# Side-Chain Requirements of a Nanobody Interface with Prohead Protease

The site considered here on prohead protease poses a problem of mixed chemistry. Proline, valine, methionine and isoleucine supply nonpolar surface, but they lie among loop backbone groups and charged or polar helical side chains. A binder has to cover the hydrocarbon while leaving the polar groups either solvated or hydrogen-bonded.

Target sequence: MTIQSLILSKLRELPVPVAFETHFEKENMYVVFFINDERPLFCADDEEQLTKYFIQVDIWSKGDYTEIEKQVKQKMRELGAIRTSAFGLYAPDIQMYQKVLRFVMSMPA

Starting nanobody (VHH) sequence: QLQLVESGGGLVQAGGSMRLSCAASRNIDKYSTGWHRQAPGKQRELVAKIFSGRTYYADSVKGRFTISRDNTKNTVYLQMNSLKVEDTAVYYCAAFSFKSFKYYWGQGTQVTVSS

Backbone model:
């Protein structure tokens, strides 16, 4: 229904905890996603017909995130999202890797 | 190396019931476990999963299938009720380790639902 519930429902197929905008405190691996921006993609009769969503999916892990990264990419592709970038960071304060995946996705307004 | 062995598949009439079992070679307490299926010509899809007492079901099976786990036997079960022809698939047991960060897969068991 909403873009948030659509993404959450799909990402909950992963074997790890998933949240929108919030973190988990005691998990060895989890996924968090965000809707970073939305823009009108196509308008007709002064009404928005399509909306472009800019989505970020973060994988937080104490170890190897390769299998979950592969699955995140697959799940987002199944929603019709296109990956636009990917990069990794390490957060030494909490001793976790952060893999950032960014996507764009269009939906009827 | 975690090993998973599925059993309980076979032929069943539409509307019938079947229970699948997945025996694990070691303790699965720290694993996210579940069942996936693959019908001919289709991609493998999640059916149900269980982790830390929480369950998830695909919409296509919700209300008909029940996943459970017996920690004393290191076994994951899938109770399938009100079976439909479209449930025909190879069913795979899967486990994801939060220690090695890997999936482990069984070899699969065929479920065939006849009309």
């Amino acid at each position: 229904m909403t873009i948030q519930s659509l993404i959450l429902s799909k990402l909950r197929e992963l074997p790890v905890p998933v949240a929108f905008e919030t973190h988990f405190e005691k998990e060895n691996m989890y996924v968090v996603f965000f809707i970073n921006d939305e823009r009108p993609l196509f308008c007709a009769d002064d009404e928005e017909q399509l909306t472009k969503y800019f989505i970020q999916v973060d994988i937080w892990s104490k170890g190897d995130y390769t299998e979950i990264e592969k699955q995140v990419k697959q799940k987002m592709r199944e929603l019709g999202a296109i990956r636009t970038s990917a990069f990794g960071l390490y957060a030494p304060d909490i001793q976790m890797y952060q893999k950032v995946l960014r996507f764009v996705m269009s939906m009827p307004a | 190396q975690l090993q998973l062995v599925e059993s309980g598949g076979g032929l069943v009439q539409a509307g019938g019931s079947m229970r699948l079992s997945c025996a694990a070679s070691r303790n699965i307490d720290k694993y996210s476990t579940g069942w996936h299926r693959q019908a001919p010509g289709k991609q493998r899809e999640l059916v149900a999963k269980i982790f830390s007492g929480r369950t998830y079901y695909a919409d296509s099976v919700k209300g008909r299938f029940t996943i459970s786990r017996d920690n004393t036997k290191n076994t994951v079960y899938l109770q399938m009720n009100s079976l439909k022809v479209e449930d025909t698939a190879v069913y795979y047991c899967a486990a994801f380790s939060f220690k090695s960060f890997k999936y482990y897969w069984g070899q699969g068991t065929q479920v065939t639902v006849s009309s």

All structures and outcomes below are computed, and none has been confirmed by experiment. Residues are numbered sequentially along each chain, not by an antibody convention. Each variant is made from, and compared with, the best design so far, called the reference.

## 1. S32L

If S32L is engineered into the starting design, the protease is predicted to find it a far looser partner. S32, in CDR1, rests against target P15 and hydrogen-bonds to its backbone. Leucine lacks the hydroxyl and probably crowds the loop, although the variant yields no reliable pose to confirm this.

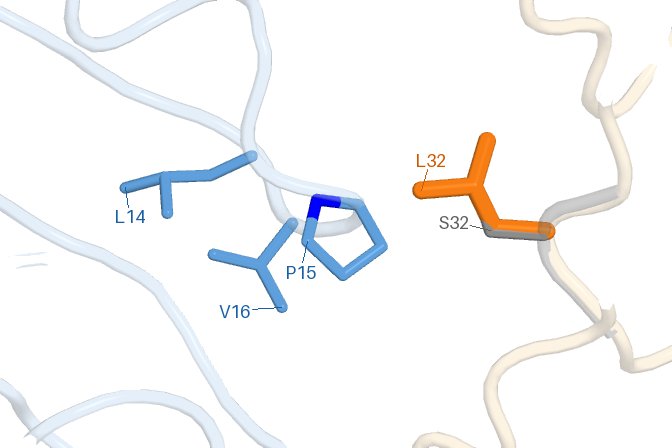
S32L laid onto the reference pose, with the old side chain gray, the new one orange and target L14, P15 and V16 blue. Each close-up shows one of several predicted models, with close polar atoms joined by dashes; the discussion ignores those that don't recur across predictions.

## 2. F96I

Here F96I is examined, and modelled binding is greatly diminished. F96, in CDR3, lies across a nonpolar patch formed by target P15, V16, M29 and I68. The variant cannot be placed with confidence, which suggests that hydrophobicity is insufficient without the reach and flat face of the ring.

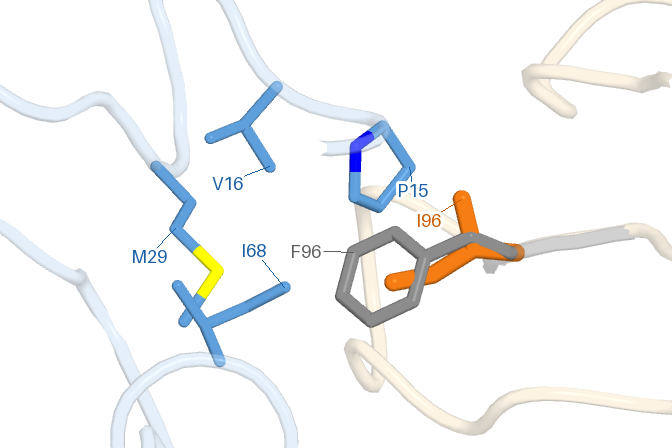
F96I superimposed on the reference pose, beside target P15, V16, M29 and I68.

## 3. K49Y

With K49Y, predicted binding stays about level. K49, in CDR2, hydrogen-bonds to the backbone of target R12 and L14, where a helix gives way to a loop. Tyrosine preserves these bonds, which may explain the tolerance. It also leans on L14, while binder F98 gains a backbone hydrogen bond to target N28, but the net benefit is negligible and lysine is retained.

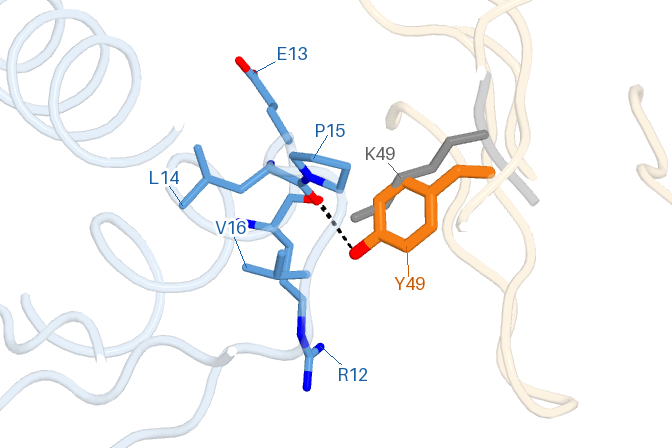
K49Y alongside target residues R12 to V16.

## 4. Y103I

Variant Y103I, assessed against the target, shows a gain in predicted affinity. In CDR3, Y103 contacts target P15 and Q71 and hydrogen-bonds to the latter, whereas isoleucine sits against E67 instead. Elsewhere, binder F98 gains a backbone hydrogen bond to target N28, and binder Y56 loses contact with target E13. The smaller side chain may let CDR3 settle more favorably. This variant becomes the reference.

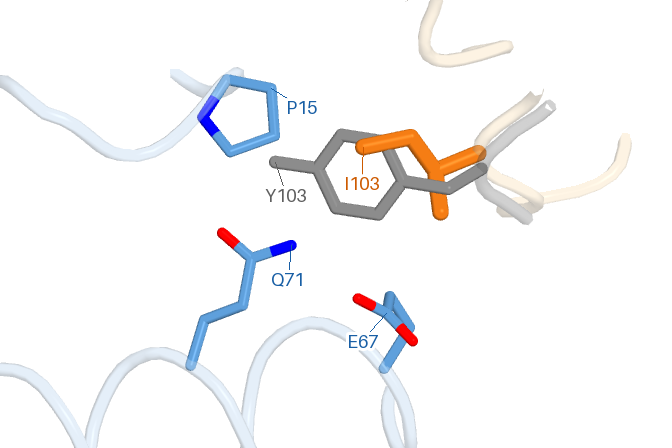
Y103I with target P15, E67 and Q71.

## 5. F96V

When it comes to F96V, computed binding gets much worse. Valine is presumably too short to bridge target P15, V16, M29 and I68 as phenylalanine does, and no dependable complex emerges. Like isoleucine, it branches near the backbone and offers no broad aromatic surface.

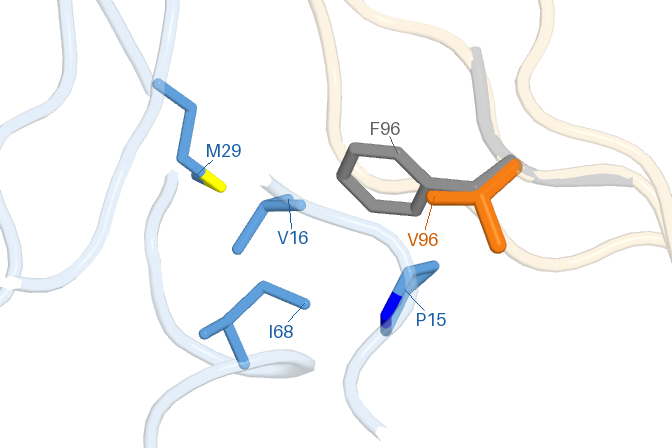
F96V laid onto the reference pose, near target P15, V16, M29 and I68.

## 6. Y56D/F96Y

For Y56D/F96Y, the prediction is binding greatly weakened relative to the reference. There, Y56 of CDR2 lies against target R12 and hydrogen-bonds to the backbone of S9, while binder F96 covers the nonpolar patch. Aspartate removes the ring at one position, and tyrosine adds a hydroxyl at the other. The pose is uncertain, and this variant cannot separate the effects.

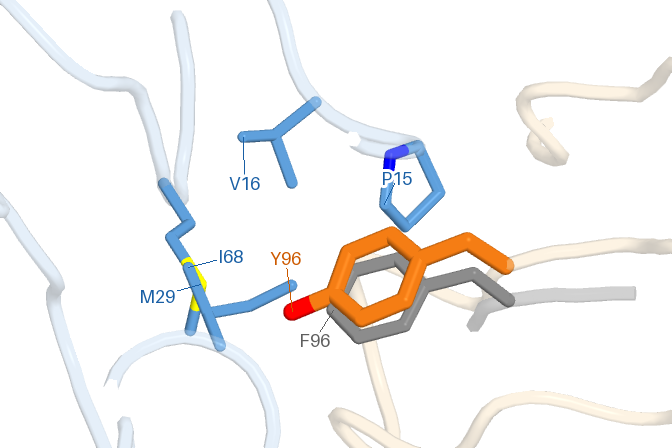
The F96Y edit with target P15, V16, M29 and I68.

## 7. S32Y/Y56L

If S32Y/Y56L is introduced, the target is expected to hold the nanobody much more loosely. A bulky ring replaces the serine that bonds to the target backbone at P15, and leucine cannot reproduce the hydrogen bond from binder Y56 to target S9. Crowding at position 32 would agree with S32L, but no trustworthy pose results and either edit could contribute.

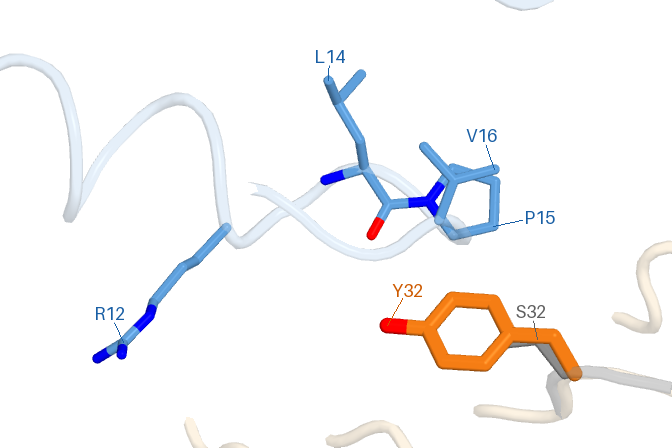
The S32Y edit laid onto the reference pose, with target R12, L14, P15 and V16.

## 8. R54N

Here R54N is examined, and predicted binding is diminished. R54, in CDR2, only grazes target E27, and asparagine makes no persistent contact. So marginal a contact explains little, though the loss of a longer-range attraction between arginine and glutamate is plausible.

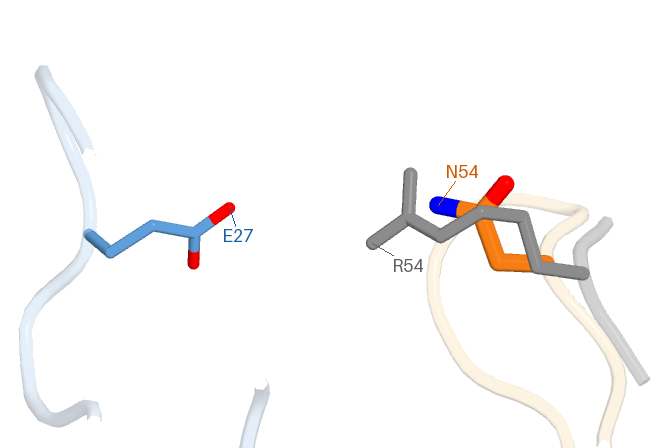
R54N near target E27.

## 9. F51L

With F51L, modelled binding goes up. F51, in CDR2, merely brushes target E27, whereas leucine settles against P17. The smaller, more flexible side chain appears to exchange a glancing approach to an acidic residue for useful nonpolar contact with the proline ring. F51L joins Y103I in the reference.

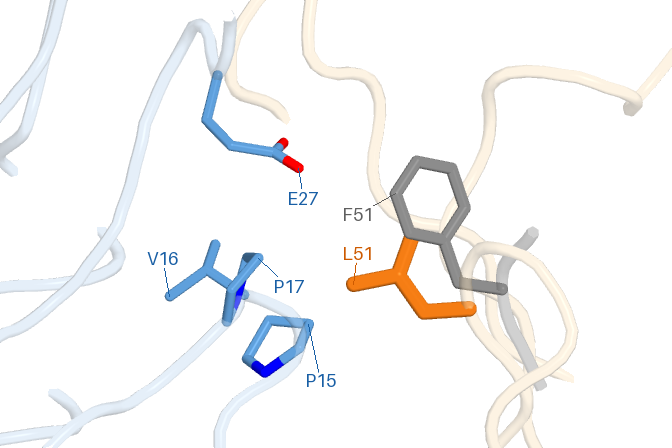
F51L with target P15, V16, P17 and E27.

## 10. F96Y

Variant F96Y shows a large loss in predicted affinity. It adds only a hydroxyl to the ring that covers target P15, V16, M29 and I68, yet the nanobody no longer adopts a well-defined position. The patch probably lacks either room or a hydrogen-bonding partner for that group. This edit alone could account for the outcome of Y56D/F96Y.

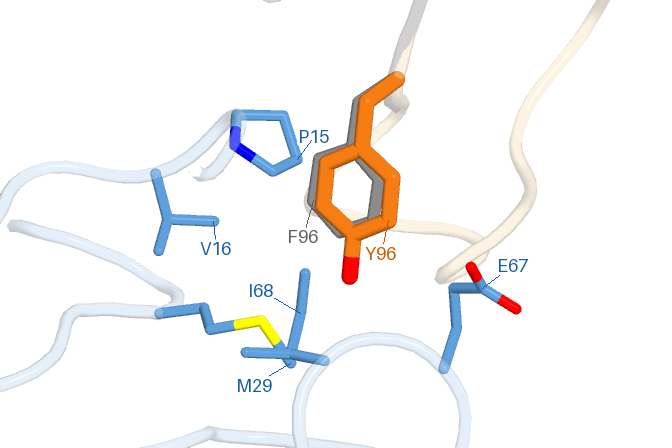
F96Y superimposed on the reference pose, with target P15, V16, M29, E67 and I68.

## 11. S97D/F98Y

As for S97D/F98Y, computed binding gets far worse. Within CDR3, S97 has no lasting target contact, while F98 lies against target V16, P17, N28 and M29 and forms a backbone hydrogen bond to N28. The new charge or the new hydroxyl could be costly beside this largely nonpolar surface, but the paired edits and unresolved pose leave the cause open.

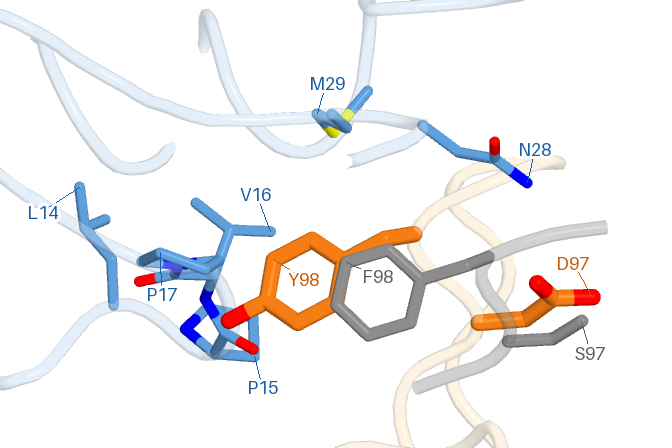
S97D/F98Y laid onto the reference pose, with target L14 to P17, N28 and M29.

## 12. K49W

The prediction for K49W is binding much weaker than that of the reference. Lysine hydrogen-bonds to the backbone of target R12 and L14 and rests against L14; tryptophan gives up these interactions for contact with P15. Since tyrosine keeps the bonds and is tolerated, the requirement seems to be a donor at the tip of the side chain, with positive charge dispensable.

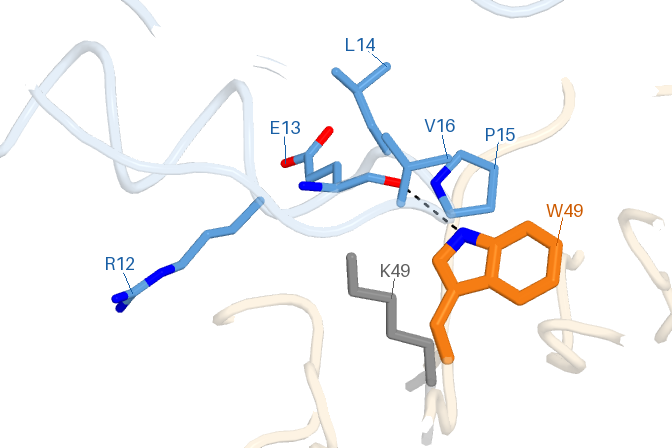
K49W alongside target residues R12 to V16.

## 13. F98S

If F98S is built into the reference, the predicted complex is far looser. Serine only skims target N28, leaving behind the ring's contacts with V16, P17 and M29. The backbone hydrogen bond to N28 also disappears, suggesting that the ring both buries nonpolar surface and holds the CDR3 main chain in place.

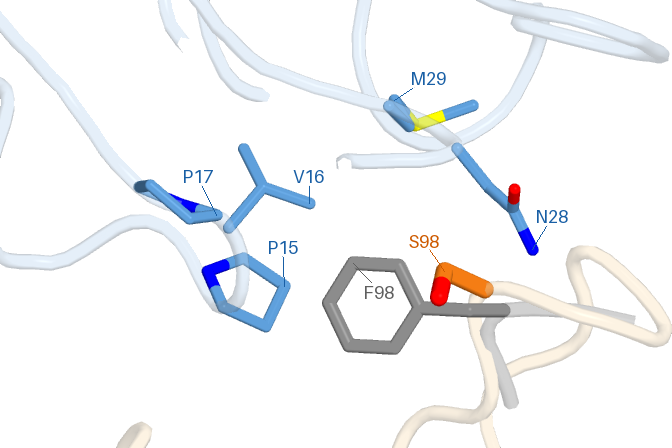
F98S with target P15, V16, P17, N28 and M29.

## 14. L51I

Here L51I is examined, and it diminishes modelled binding. Leucine contacts target P17, and its isomer extends to P15 and V16 as well, while packing against target N28 passes from binder F98 to F101. These contacts do not explain the decline, although branching closer to the backbone may impose a less comfortable fit. Leucine is retained.

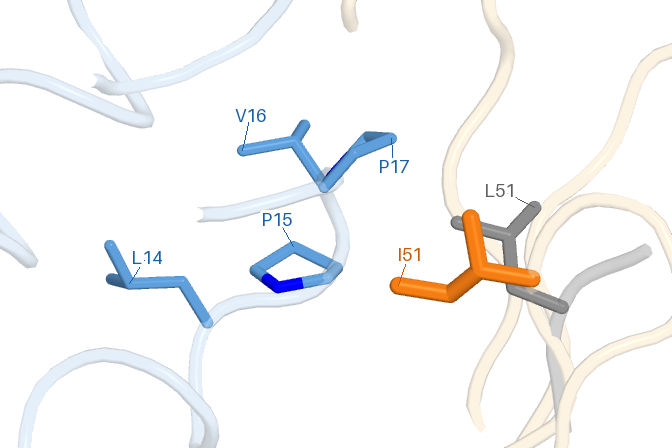
L51I beside target residues L14 to P17.

## 15. F98Y

With F98Y, predicted binding drops steeply. Phenylalanine fits against target V16, P17, N28 and M29, but the tyrosine variant finds no convincing arrangement. As at position 96, the hydroxyl probably clashes or loses its water without compensation. This edit suffices to explain the S97D/F98Y result, so the effect of S97D remains unknown.

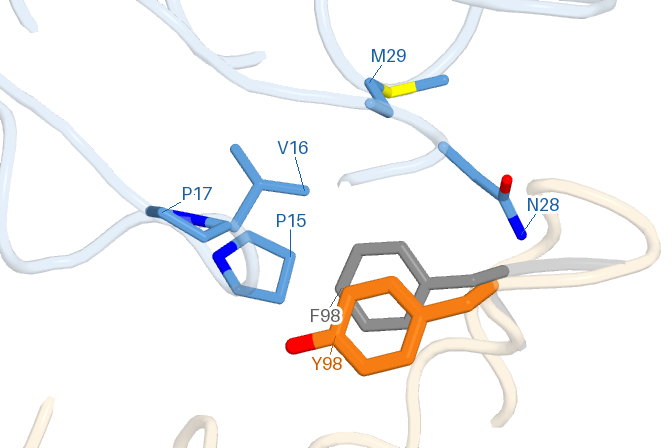
F98Y with target P15, V16, P17, N28 and M29.

## 16. T55P/I103Y

Variant T55P/I103Y shows essentially no change in predicted affinity. Position 55, in CDR2, makes no stable target contact as either residue. Tyrosine at 103 keeps the contact with target E67 and recovers those with P15 and Q71, including the hydrogen bond to Q71. Binder Q43 also hydrogen-bonds to target Q74, and binder F101 reaches target N28. These additions bring no net advantage, the influence of proline is not isolated, and neither edit is carried forward.

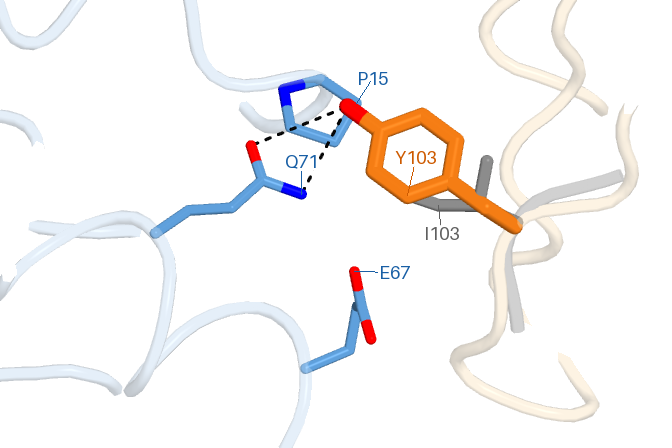
The I103Y edit with target P15, E67 and Q71.

## 17. D29S/I103Q

In the case of D29S/I103Q, computed binding gets better. Glutamine keeps the contact that isoleucine makes with target E67 and adds a hydrogen bond to Q71, so a flexible amide may suit this polar helix. Binder F101 gains contact with target N28, while binder Y56 loses its bond to the target backbone at S9. Position 29, in CDR1, has no consistent contact before or after, but removing its charge could act indirectly, so neither edit can be credited alone. Both enter the reference.

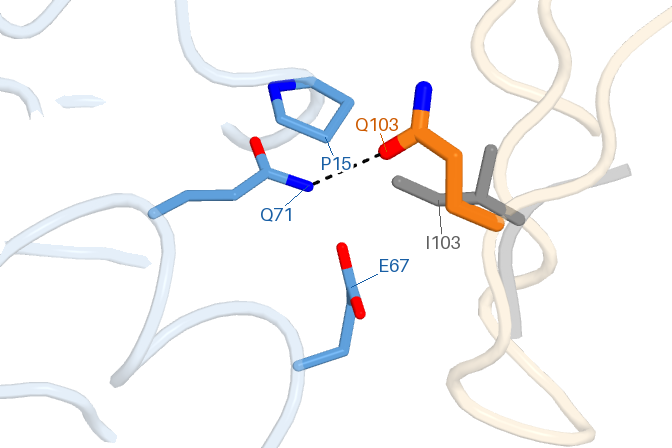
The I103Q edit with target P15, E67 and Q71.

## Requirements of the site

The best design overall carries D29S/F51L/Y103Q relative to the starting nanobody and is predicted to bind far better, with a confidently modelled interface.

Final sequence: QLQLVESGGGLVQAGGSMRLSCAASRNISKYSTGWHRQAPGKQRELVAKILSGRTYYADSVKGRFTISRDNTKNTVYLQMNSLKVEDTAVYYCAAFSFKSFKQYWGQGTQVTVSS

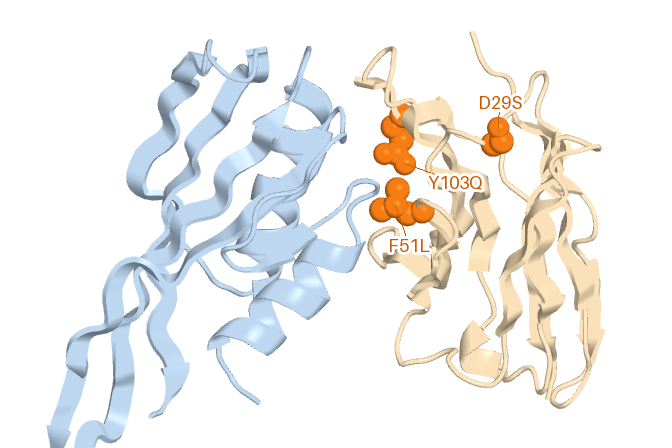
The whole final complex, with the target pale blue, the binder pale orange and the side chains that differ from the start as orange spheres.

The predictions favor a nonpolar center built from binder F96 and F98, which together cover the target's P15–P17 loop, M29 and I68. Phenylalanine is preferred at both positions, and the smaller residues tried and tyrosine are heavily penalized. Beside this center, they favor hydrogen bonds to the target backbone, from a small serine at binder position 32 and from lysine or tyrosine at 49. Bulk at 32 and tryptophan at 49 are best avoided.

Around these anchors, the modelled preference is for leucine at binder position 51 over phenylalanine or isoleucine, and for arginine over asparagine at 54. Glutamine at 103, tested only together with serine at 29, gives the best predicted result opposite target E67 and Q71. Binder Q43, L46, Y56 and F101 also line the interface, but no variant isolates their contributions. Additional contacts do not by themselves improve predicted binding, which appears to depend on side chains that match the local shape and polarity of the target.